# Editing a nanobody against a *Rhizocola hellebori* protein

The target was a bacterial transcriptional activator domain-containing protein from *Rhizocola hellebori*.

Target sequence: MDAEELGHALASNFHDDLLPELADEDWLCNEAEWFRQLRLHALESLSERLTHAGWFGAAVDVAMRAVRVDPFRESAHQTLIQAYLAEGNQLAAQRQYQSYRDILHREMGLQPTDRLTQLLAAA

Starting nanobody, numbered sequentially along the chain: QVQLVESGGGLVQAGDSLTLSCAASGRTSSIDYMGWFRQHPGKEREFVASIQLSSGSTYYADSVKGRFTISRDDVKNMVYLQMNSLKPEDTAVYYCAAYLKREDGRISRYYDYWGQGTQVTVSS

A model of the two together, with the target as the first chain:
């Protein structure tokens, strides 16, 4: 997929077509969660492709959307940090790591995995 | 496969101290973190304190930092919450929770096992 095709993929908005409050919760809850995971994977994959294509602003925007969908998802933060690092924006990458660490500490009392600190150290 | 039982709750006066205990049983070797959460009437559970069993690192909510201390006894599979300088806003049901080791490195949004809770009431 070239950069122009990646740009058209940004207009794609796969969001909330399932309404679990309206149906049999067991089956639709499983389907809604499956679509949610699919959407998160798609956003992360799109951001990674945009990063490799040099479309850093778009890559950041897409990764931020994944973070907003699930602020506790480490892979979404990792994708966003990678986009910032590819752009050369070390400060934003470090701020994003700290934001994620702060959310984990405050809400759950957990630490990010070493994967993120290794990513920042390699840059 | 992990069972958690809290104890030590009760009614105390503002300024008093209490110690909560959490006994863990079952497959306790699978536990990465032990934590305490609390639930105020009509509100969602909120994080209070945690300890990572492998490192001994501790984490605290801002509202309790300096007043509460989490500790553990690995021989007895016990985790404790020492609560000092209690305030009426500390009134809540306190829950012990266990967060399991993840082999694939995924962060789960939720702790895996929970106790039944113990009531702490702080009167002025």
């Amino acid at each position: 997929m070239d950069a122009e095709e990646l740009g058209h993929a940004l207009a794609s908005n796969f969001h909330d077509d399932l309404l679990p409050e309206l149906a049999d919760e067991d089956w639709l809850c499983n389907e809604a969660e499956w679509f949610r995971q699919l959407r998160l994977h798609a956003l992360e994959s799109l951001s990674e492709r945009l990063t490799h294509a040099g479309w850093f602003g778009a890559a950041v925007d897409v990764a931020m959307r994944a973070v907003r969908v699930d602020p506790f998802r480490e892979s979404a933060h990792q994708t966003l940090i990678q986009a910032y690092l590819a752009e050369g924006n070390q400060l934003a990458a470090q701020r994003q790591y700290q934001s994620y660490r702060d959310i984990l500490h405050r809400e759950m009392g957990l630490q990010p995995t070493d994967r993120l600190t290794q990513l920042l150290a390699a840059a | 496969q992990v069972q958690l039982v809290e104890s030590g709750g009760g009614l105390v006066q503002a300024g008093d101290s209490l110690t909560l205990s959490c006994a863990a049983s079952g497959r306790t070797s699978s536990i990465d973190y032990m934590g305490w959460f609390r639930q105020h009437p009509g509100k969602e559970r909120e994080f209070v304190a945690s300890i990572q069993l492998s490192s001994g690192s501790t984490y605290y909510a801002d509202s309790v930092k300096g007043r509460f201390t989490i500790s553990r006894d690995d021989v007895k599979n016990m985790v404790y919450l020492q609560m000092n300088s209690l305030k009426p806003e500390d009134t809540a049901v306190y829950y012990c929770a266990a967060y399991l080791k993840r082999e694939d490195g995924r962060i789960s949004r939720y702790y895996d096992y929970w106790g039944q809770g113990t009531q702490v009431t702080v009167s002025s």

Every structure and binding outcome described here was computed, and none was measured.

## Round 1: Tyr33Asp + Tyr99Arg

The binder's Tyr33, in CDR1, and Tyr99, in CDR3, both rested against target Leu110, and Tyr33 also hydrogen-bonded to the backbone of target Gln111. With both replaced, the design ranked far worse than the starting sequence, which remained the baseline. No reliable binding pose emerged. Two charged groups probably made poor neighbors for a nonpolar leucine, although their effects could not be separated.

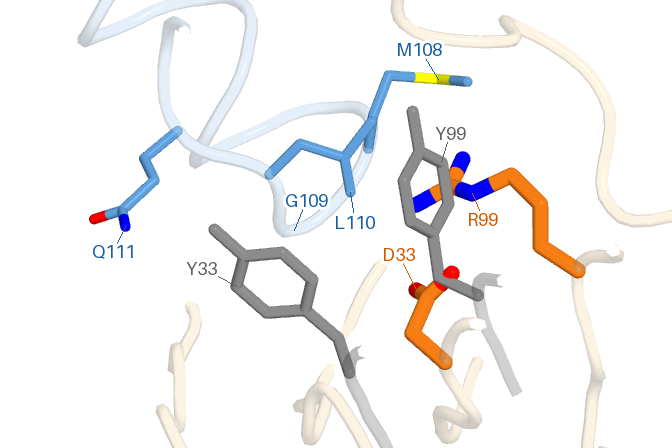
Tyr33Asp + Tyr99Arg near target Leu110 and Gln111, with old side chains in gray, new ones in orange and target residues in blue. Throughout, dashed lines are the polar contacts of just the one model drawn; the discussion ignores those that don't recur across predictions.

## Round 2: Tyr111Ile

In CDR3, binder Tyr111 lay against target Met108 and Leu110 and hydrogen-bonded to the Met108 backbone. Predicted affinity was lower with isoleucine. The new side chain kept only the packing against Met108, and binder Arg106 now sat near the similarly charged target Arg115. Isoleucine is shorter and has no polar group, which likely cost it both the reach and the hydrogen bond.

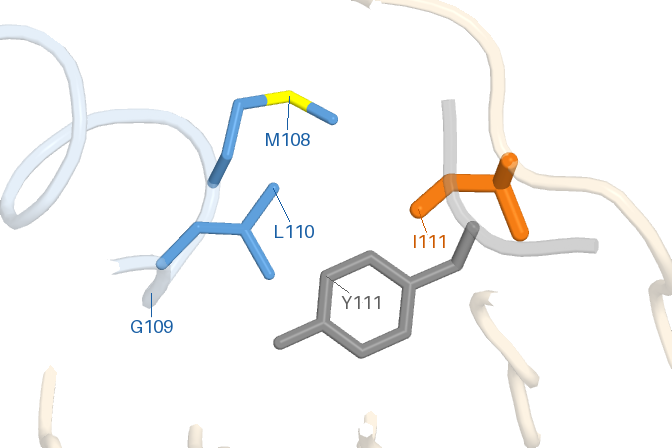
Tyr111Ile beside target Met108, Gly109 and Leu110.

## Round 3: Tyr59Ser

The binder's Tyr59, in CDR2, touched target His105 and Gly109 and formed a hydrogen bond with target Gln111. Shrinking it to serine left predicted binding about the same, and the edit was not kept. Serine still met His105 and Gly109 but lost the bond, suggesting that neither that bond nor the aromatic ring was essential.

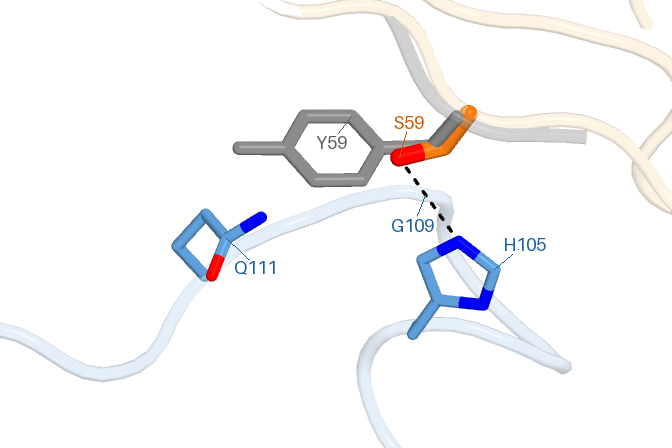
Tyr59Ser with target His105, Gly109 and Gln111.

## Round 4: Ser50Gln + Ile107Val

Binder Ser50, in CDR2, sat against target Gly109 and hydrogen-bonded to its backbone, while Ile107 in CDR3 leaned on target Glu74. The pair of edits was predicted to be very harmful, and the binder could not be placed with confidence. Glutamine may have been too long for such a close approach to the backbone, but trimming the isoleucine could also have contributed.

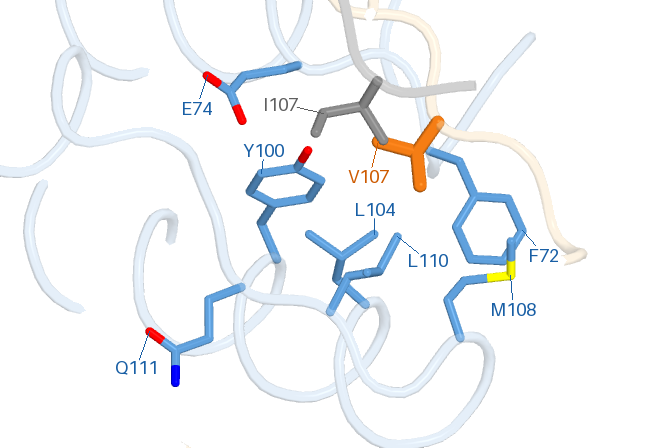
Ile107Val among target residues including Phe72, Glu74 and Leu104.

## Round 5: Tyr99Asp + Gly105Ala

Of these two CDR3 residues, Tyr99 packed against target Leu110, whereas Gly105 only grazed target Thr113 and Arg115. Predicted binding was greatly reduced, and there was no dependable pose to inspect. As in round 1, a charge beside the leucine was a plausible cause. So was the loss of glycine, which permits loop shapes that alanine resists.

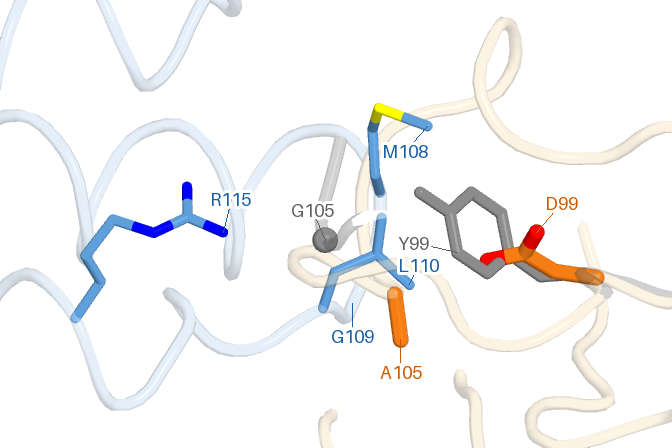
Tyr99Asp + Gly105Ala laid onto the baseline pose, near target Leu110 and Arg115.

## Round 6: Leu100Val

Leu100 belonged to the binder's CDR3 but had no consistent contact with the target. Valine was predicted to be harmless, though no better, so the baseline stood. It made no lasting contact either, as seemed reasonable for a conservative swap outside the contact surface.

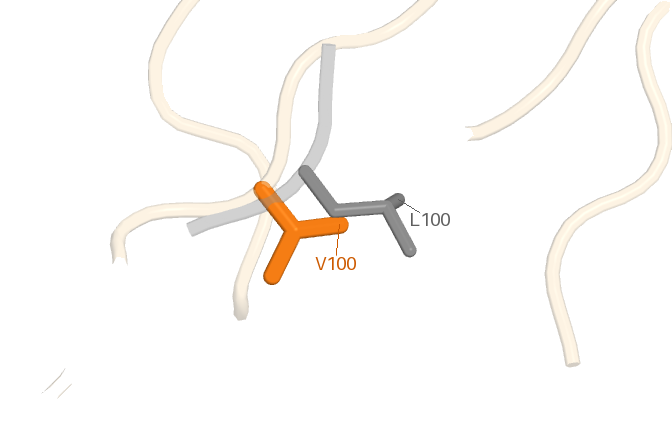
Leu100Val, with no target residue close enough to be drawn.

## Round 7: Ser57Asp + Tyr99Gln

Binder Ser57, in CDR2, had no steady partner on the target, and binder Tyr99 rested on target Leu110. This variant ranked better and became the baseline, carrying both edits forward.

Asp57 still lacked a steady contact and Gln99 still touched Leu110, but the pose shifted. Framework Phe37 gained packing on target Met108, binder Gly105 formed a backbone-to-backbone hydrogen bond with target Glu74, and the backbone of binder Arg106 bonded to target Arg73. Binder Arg109 lost its packing on target Phe72. The gain may have come from this reseating, with neutral glutamine an acceptable neighbor for the leucine, but neither edit was tested alone.

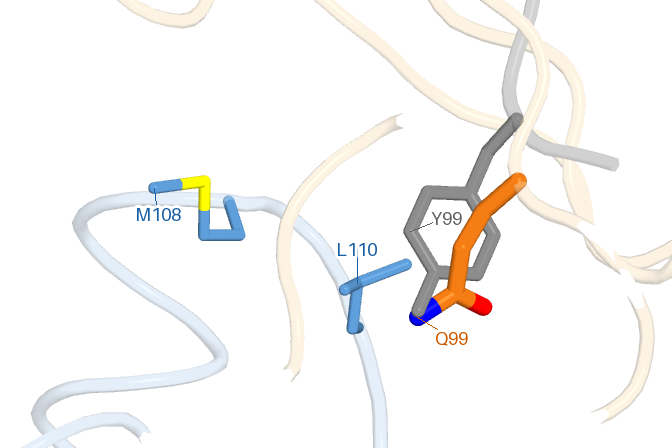
Tyr99Gln next to target Met108 and Leu110.

## Round 8: Tyr110Asn + Tyr111Lys

Binder Tyr110 packed against target Phe72 and Met108, while its neighbor Tyr111 covered target Met108 and Leu110 and bonded to the Met108 backbone. The double edit was predicted to bind far worse than the baseline. No convincing complex formed in the model, probably because a small amide and a charged amine were poor substitutes on this hydrophobic patch.

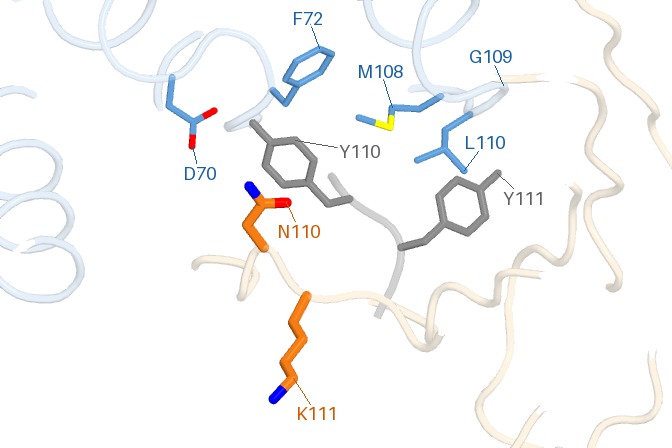
Tyr110Asn + Tyr111Lys laid onto the baseline pose, by target Phe72, Met108 and Leu110.

## Round 9: Arg106Tyr

The binder's Arg106 packed against target His41 and Arg73, hydrogen-bonding to the former and, through its backbone, to the latter. It also put a positive charge near that target arginine. Tyrosine ranked about the same and was not adopted. It retained the packing but lost those bonds, and the backbone bond from binder Gly105 to target Glu74 disappeared too. Relief of charge repulsion may have offset the losses.

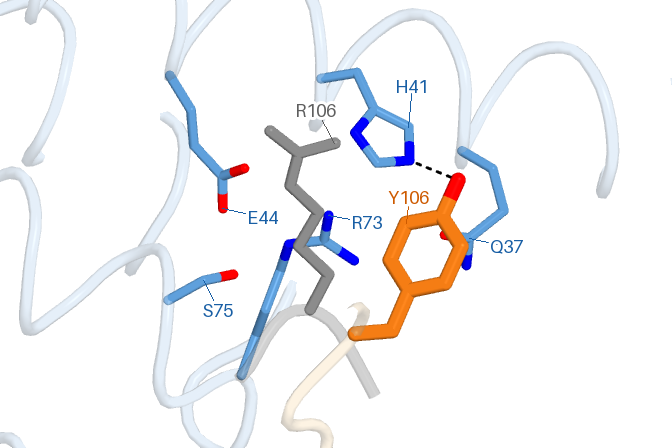
Arg106Tyr with target His41, Glu44 and Arg73.

## Round 10: Glu103Asp

Glu103, in the binder's CDR3, used its backbone to hydrogen-bond with target Arg115. Predicted binding was essentially unchanged with aspartate, and the baseline kept glutamate. The same bond persisted, presumably because a backbone contact depended little on side-chain length.

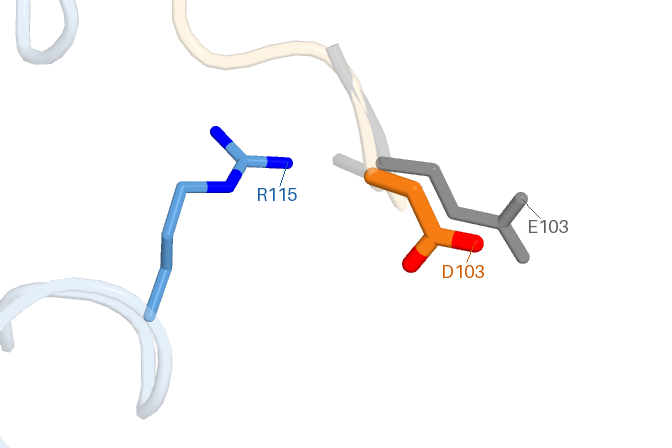
Glu103Asp near target Arg115.

## Round 11: Tyr111Trp

This edit enlarged the binder ring that lay on target Met108 and Leu110 and bonded to the Met108 backbone. The design ranked worse. Tryptophan preserved all those contacts, so they did not explain the drop. Elsewhere, binder Gly105 lost its bonds to target Ser75 and binder Tyr59 left target Gly109, while binder Arg102 gained a salt bridge with target Glu74 and binder Arg109 met target Phe72. Accommodating the larger ring may have forced an unfavorable rearrangement.

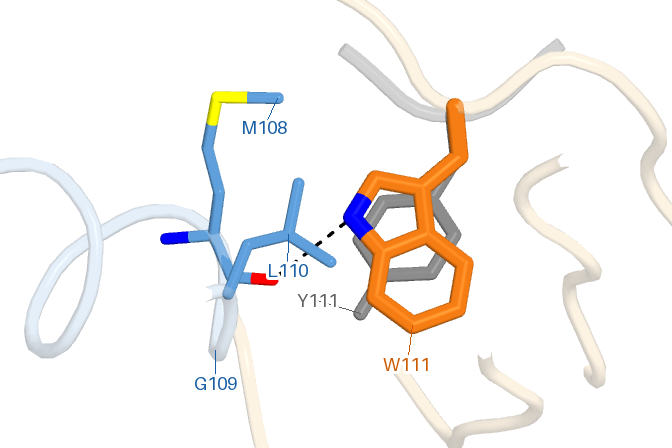
Tyr111Trp against target Met108, Gly109 and Leu110.

## Round 12: Tyr110Phe

Only a hydroxyl was removed from binder Tyr110, which contacted target Phe72 and Met108. Predicted affinity was much lower. Phenylalanine merely brushed Met108, and hydrogen bonds were lost from binder Gly105, Arg106 and Ser108 to target Ser75, Arg73 and Asp70, respectively. Binder Ile107 gained contact with target Leu104. A small chemical change had apparently unsettled much of CDR3.

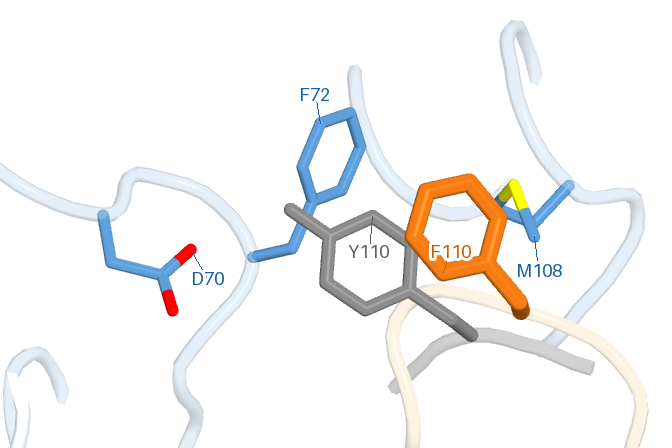
Tyr110Phe with target Asp70, Phe72 and Met108.

## Round 13: Arg106Thr + Tyr111Leu

Binder Arg106 engaged target His41 and Arg73, and binder Tyr111 held target Met108 and Leu110. Together the edits sharply reduced predicted binding. Thr106 lay against target Gln111 instead, and Leu111 scarcely reached Leu110. Binder Ser50, Tyr59 and Glu103 also lost contacts. Round 2 made the loss of the tyrosine a likely contributor, though the threonine's share was unknown.

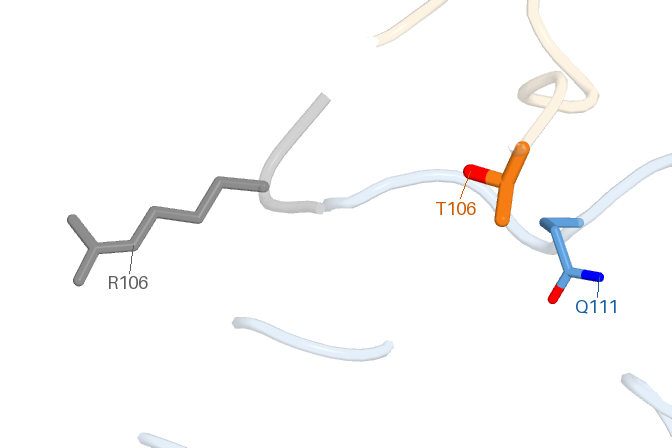
Arg106Thr near target Gln111, with the baseline binder laid onto the new pose.

## Round 14: Tyr110Ile

Here a branched aliphatic side chain replaced the binder ring that touched target Phe72 and Met108. The variant was predicted to bind better, and it became the baseline.

Ile110 kept the Met108 contact and gave up Phe72. Binder Arg109 gained packing against target Phe72 and Leu110, while binder Glu103 lost its backbone bond to target Arg115. Isoleucine may have made room for the neighboring arginine in a way that neither aromatic ring did. The contacts did not reveal why tyrosine had fared so much better than phenylalanine.

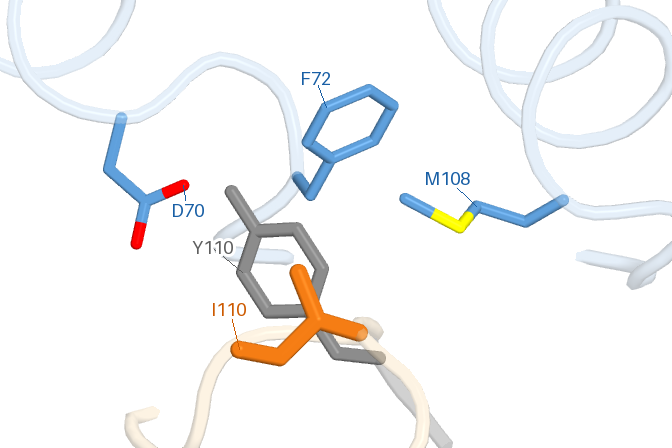
Tyr110Ile beside target Asp70, Phe72 and Met108.

## Round 15: Arg109Lys

Binder Arg109 now lay against target Phe72, Leu104 and Leu110 and formed a salt bridge with target Glu74. Its side chain bonded to the target's Gln111 backbone, and its own backbone to that of Phe72. Lysine was predicted to be harmful. It kept the hydrogen bonds and the Leu104 contact but lost the salt bridge and the other packing. Positive charge alone seemed insufficient, and arginine's broad, flat guanidinium group probably reached more partners at once.

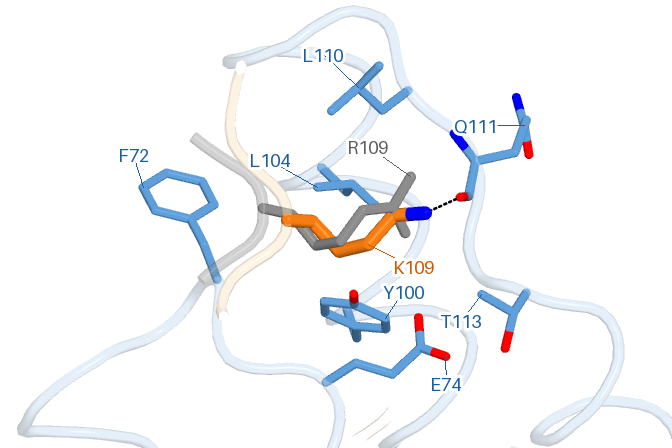
Arg109Lys among target Phe72, Glu74, Leu104, Leu110 and Gln111.

## Round 16: Tyr33Met + Gly105Asn

Binder Tyr33 touched target Leu110 and bonded to the Gln111 backbone, while binder Gly105 made backbone hydrogen bonds with target Glu74 and Ser75. The result ranked far worse than the baseline.

Met33 retained the packing without the bond. Asn105 lost the Glu74 bond but bonded to target Ser75 and Gln78 and packed against target Glu74, Ser75 and Arg115. Binder Glu103 regained its Arg115 bond, whereas binder Ser50, Arg106 and Arg109 each lost packing. The new contacts apparently did not repay the losses, and neither edit could be singled out.

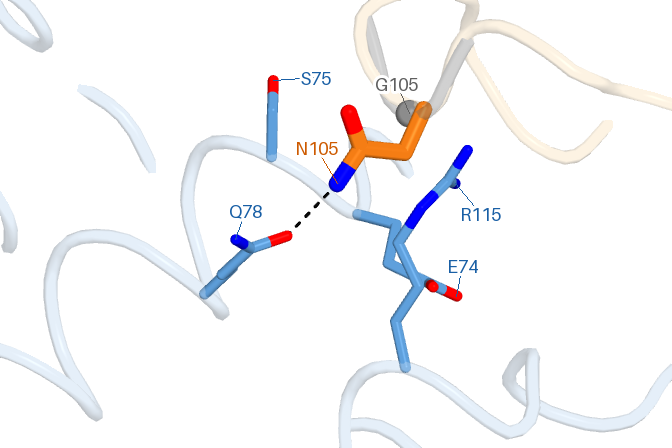
Gly105Asn with target Glu74, Ser75, Gln78 and Arg115.

## Round 17: Tyr59Glu + Ser108Phe

In this baseline, binder Tyr59 rested on target His105, Gly109 and Gln111, and binder Ser108 hydrogen-bonded to target Asp70. Predicted affinity was far lower after the two edits. Glu59 touched and bonded to His105 alone, and Phe108 traded the Asp70 bond for packing on target Arg73. Binder Gly105 lost its bonds to target Glu74 and Ser75, although new contacts appeared, including a salt bridge from binder Arg106 to target Glu44. The bulky ring may have displaced CDR3, but the glutamate could also have mattered.

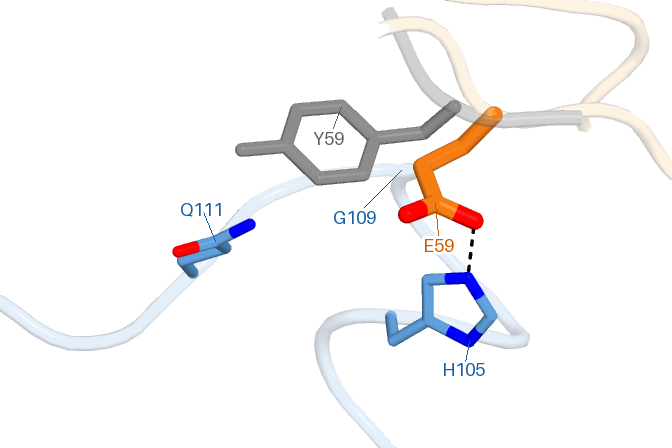
Tyr59Glu near target His105, Gly109 and Gln111.

## Round 18: Tyr59Thr + Tyr111Ile

Two binder tyrosines were replaced: Tyr59, against target His105, Gly109 and Gln111, and Tyr111, against target Met108 and Leu110. The variant was predicted to bind much worse and yielded no trustworthy pose. Tyr111Ile alone had ranked worse on an earlier baseline, so it probably contributed, but the effect of threonine was not isolated.

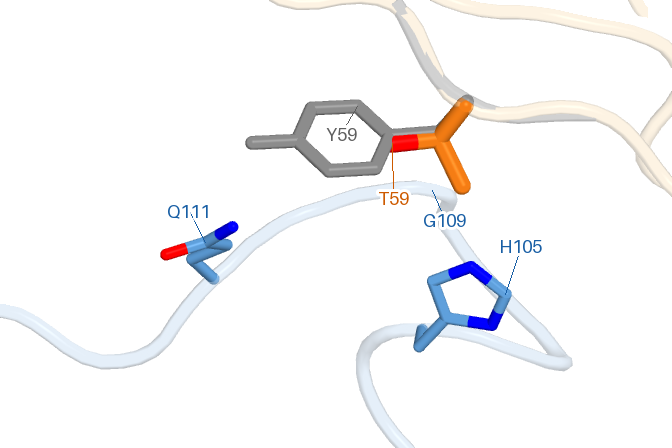
Tyr59Thr laid onto the baseline pose, with target His105, Gly109 and Gln111.

## The final design and what this target wants

The best design came from round 14 and carried Ser57Asp + Tyr99Gln + Tyr110Ile. It ranked far better than the starting nanobody, and its interface was predicted with confidence.

Final sequence: QVQLVESGGGLVQAGDSLTLSCAASGRTSSIDYMGWFRQHPGKEREFVASIQLSSGDTYYADSVKGRFTISRDDVKNMVYLQMNSLKPEDTAVYYCAAQLKREDGRISRIYDYWGQGTQVTVSS

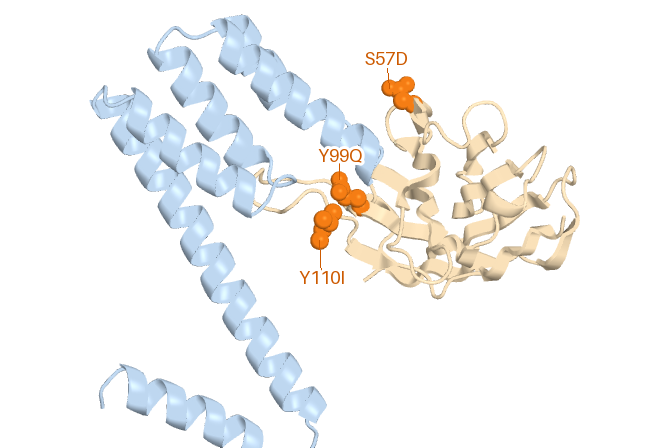
The final complex, with the target in pale blue, the binder in pale orange and the side chains from Ser57Asp + Tyr99Gln + Tyr110Ile as orange spheres.

The predictions favored a binder that covered target Met108, Gly109 and Leu110 with mostly uncharged side chains and hydrogen-bonded to the nearby backbone. On the binder, Tyr33, Ser50 and Tyr111 did both jobs, supported by packing from Phe37, Phe47, Gln99 and Ile110. Single edits favored tyrosine over isoleucine or tryptophan at position 111, and isoleucine over either aromatic residue tried at 110. Support for Asp57 and Gln99 applied only to the pair.

The models also favored CDR3 lying along the target from Asp70 to Ser75, held by binder Gly105, Arg106, Ser108 and Arg109, the last of which lysine did not fully replace. Binder positions 59, 100, 103 and 106 each tolerated the single edit tried there.

The predictions argued against phenylalanine at binder position 110. More tentatively, because the evidence came from paired edits, they disfavored charges at 33, 99 and 111 and larger side chains at 50, 105 and 108.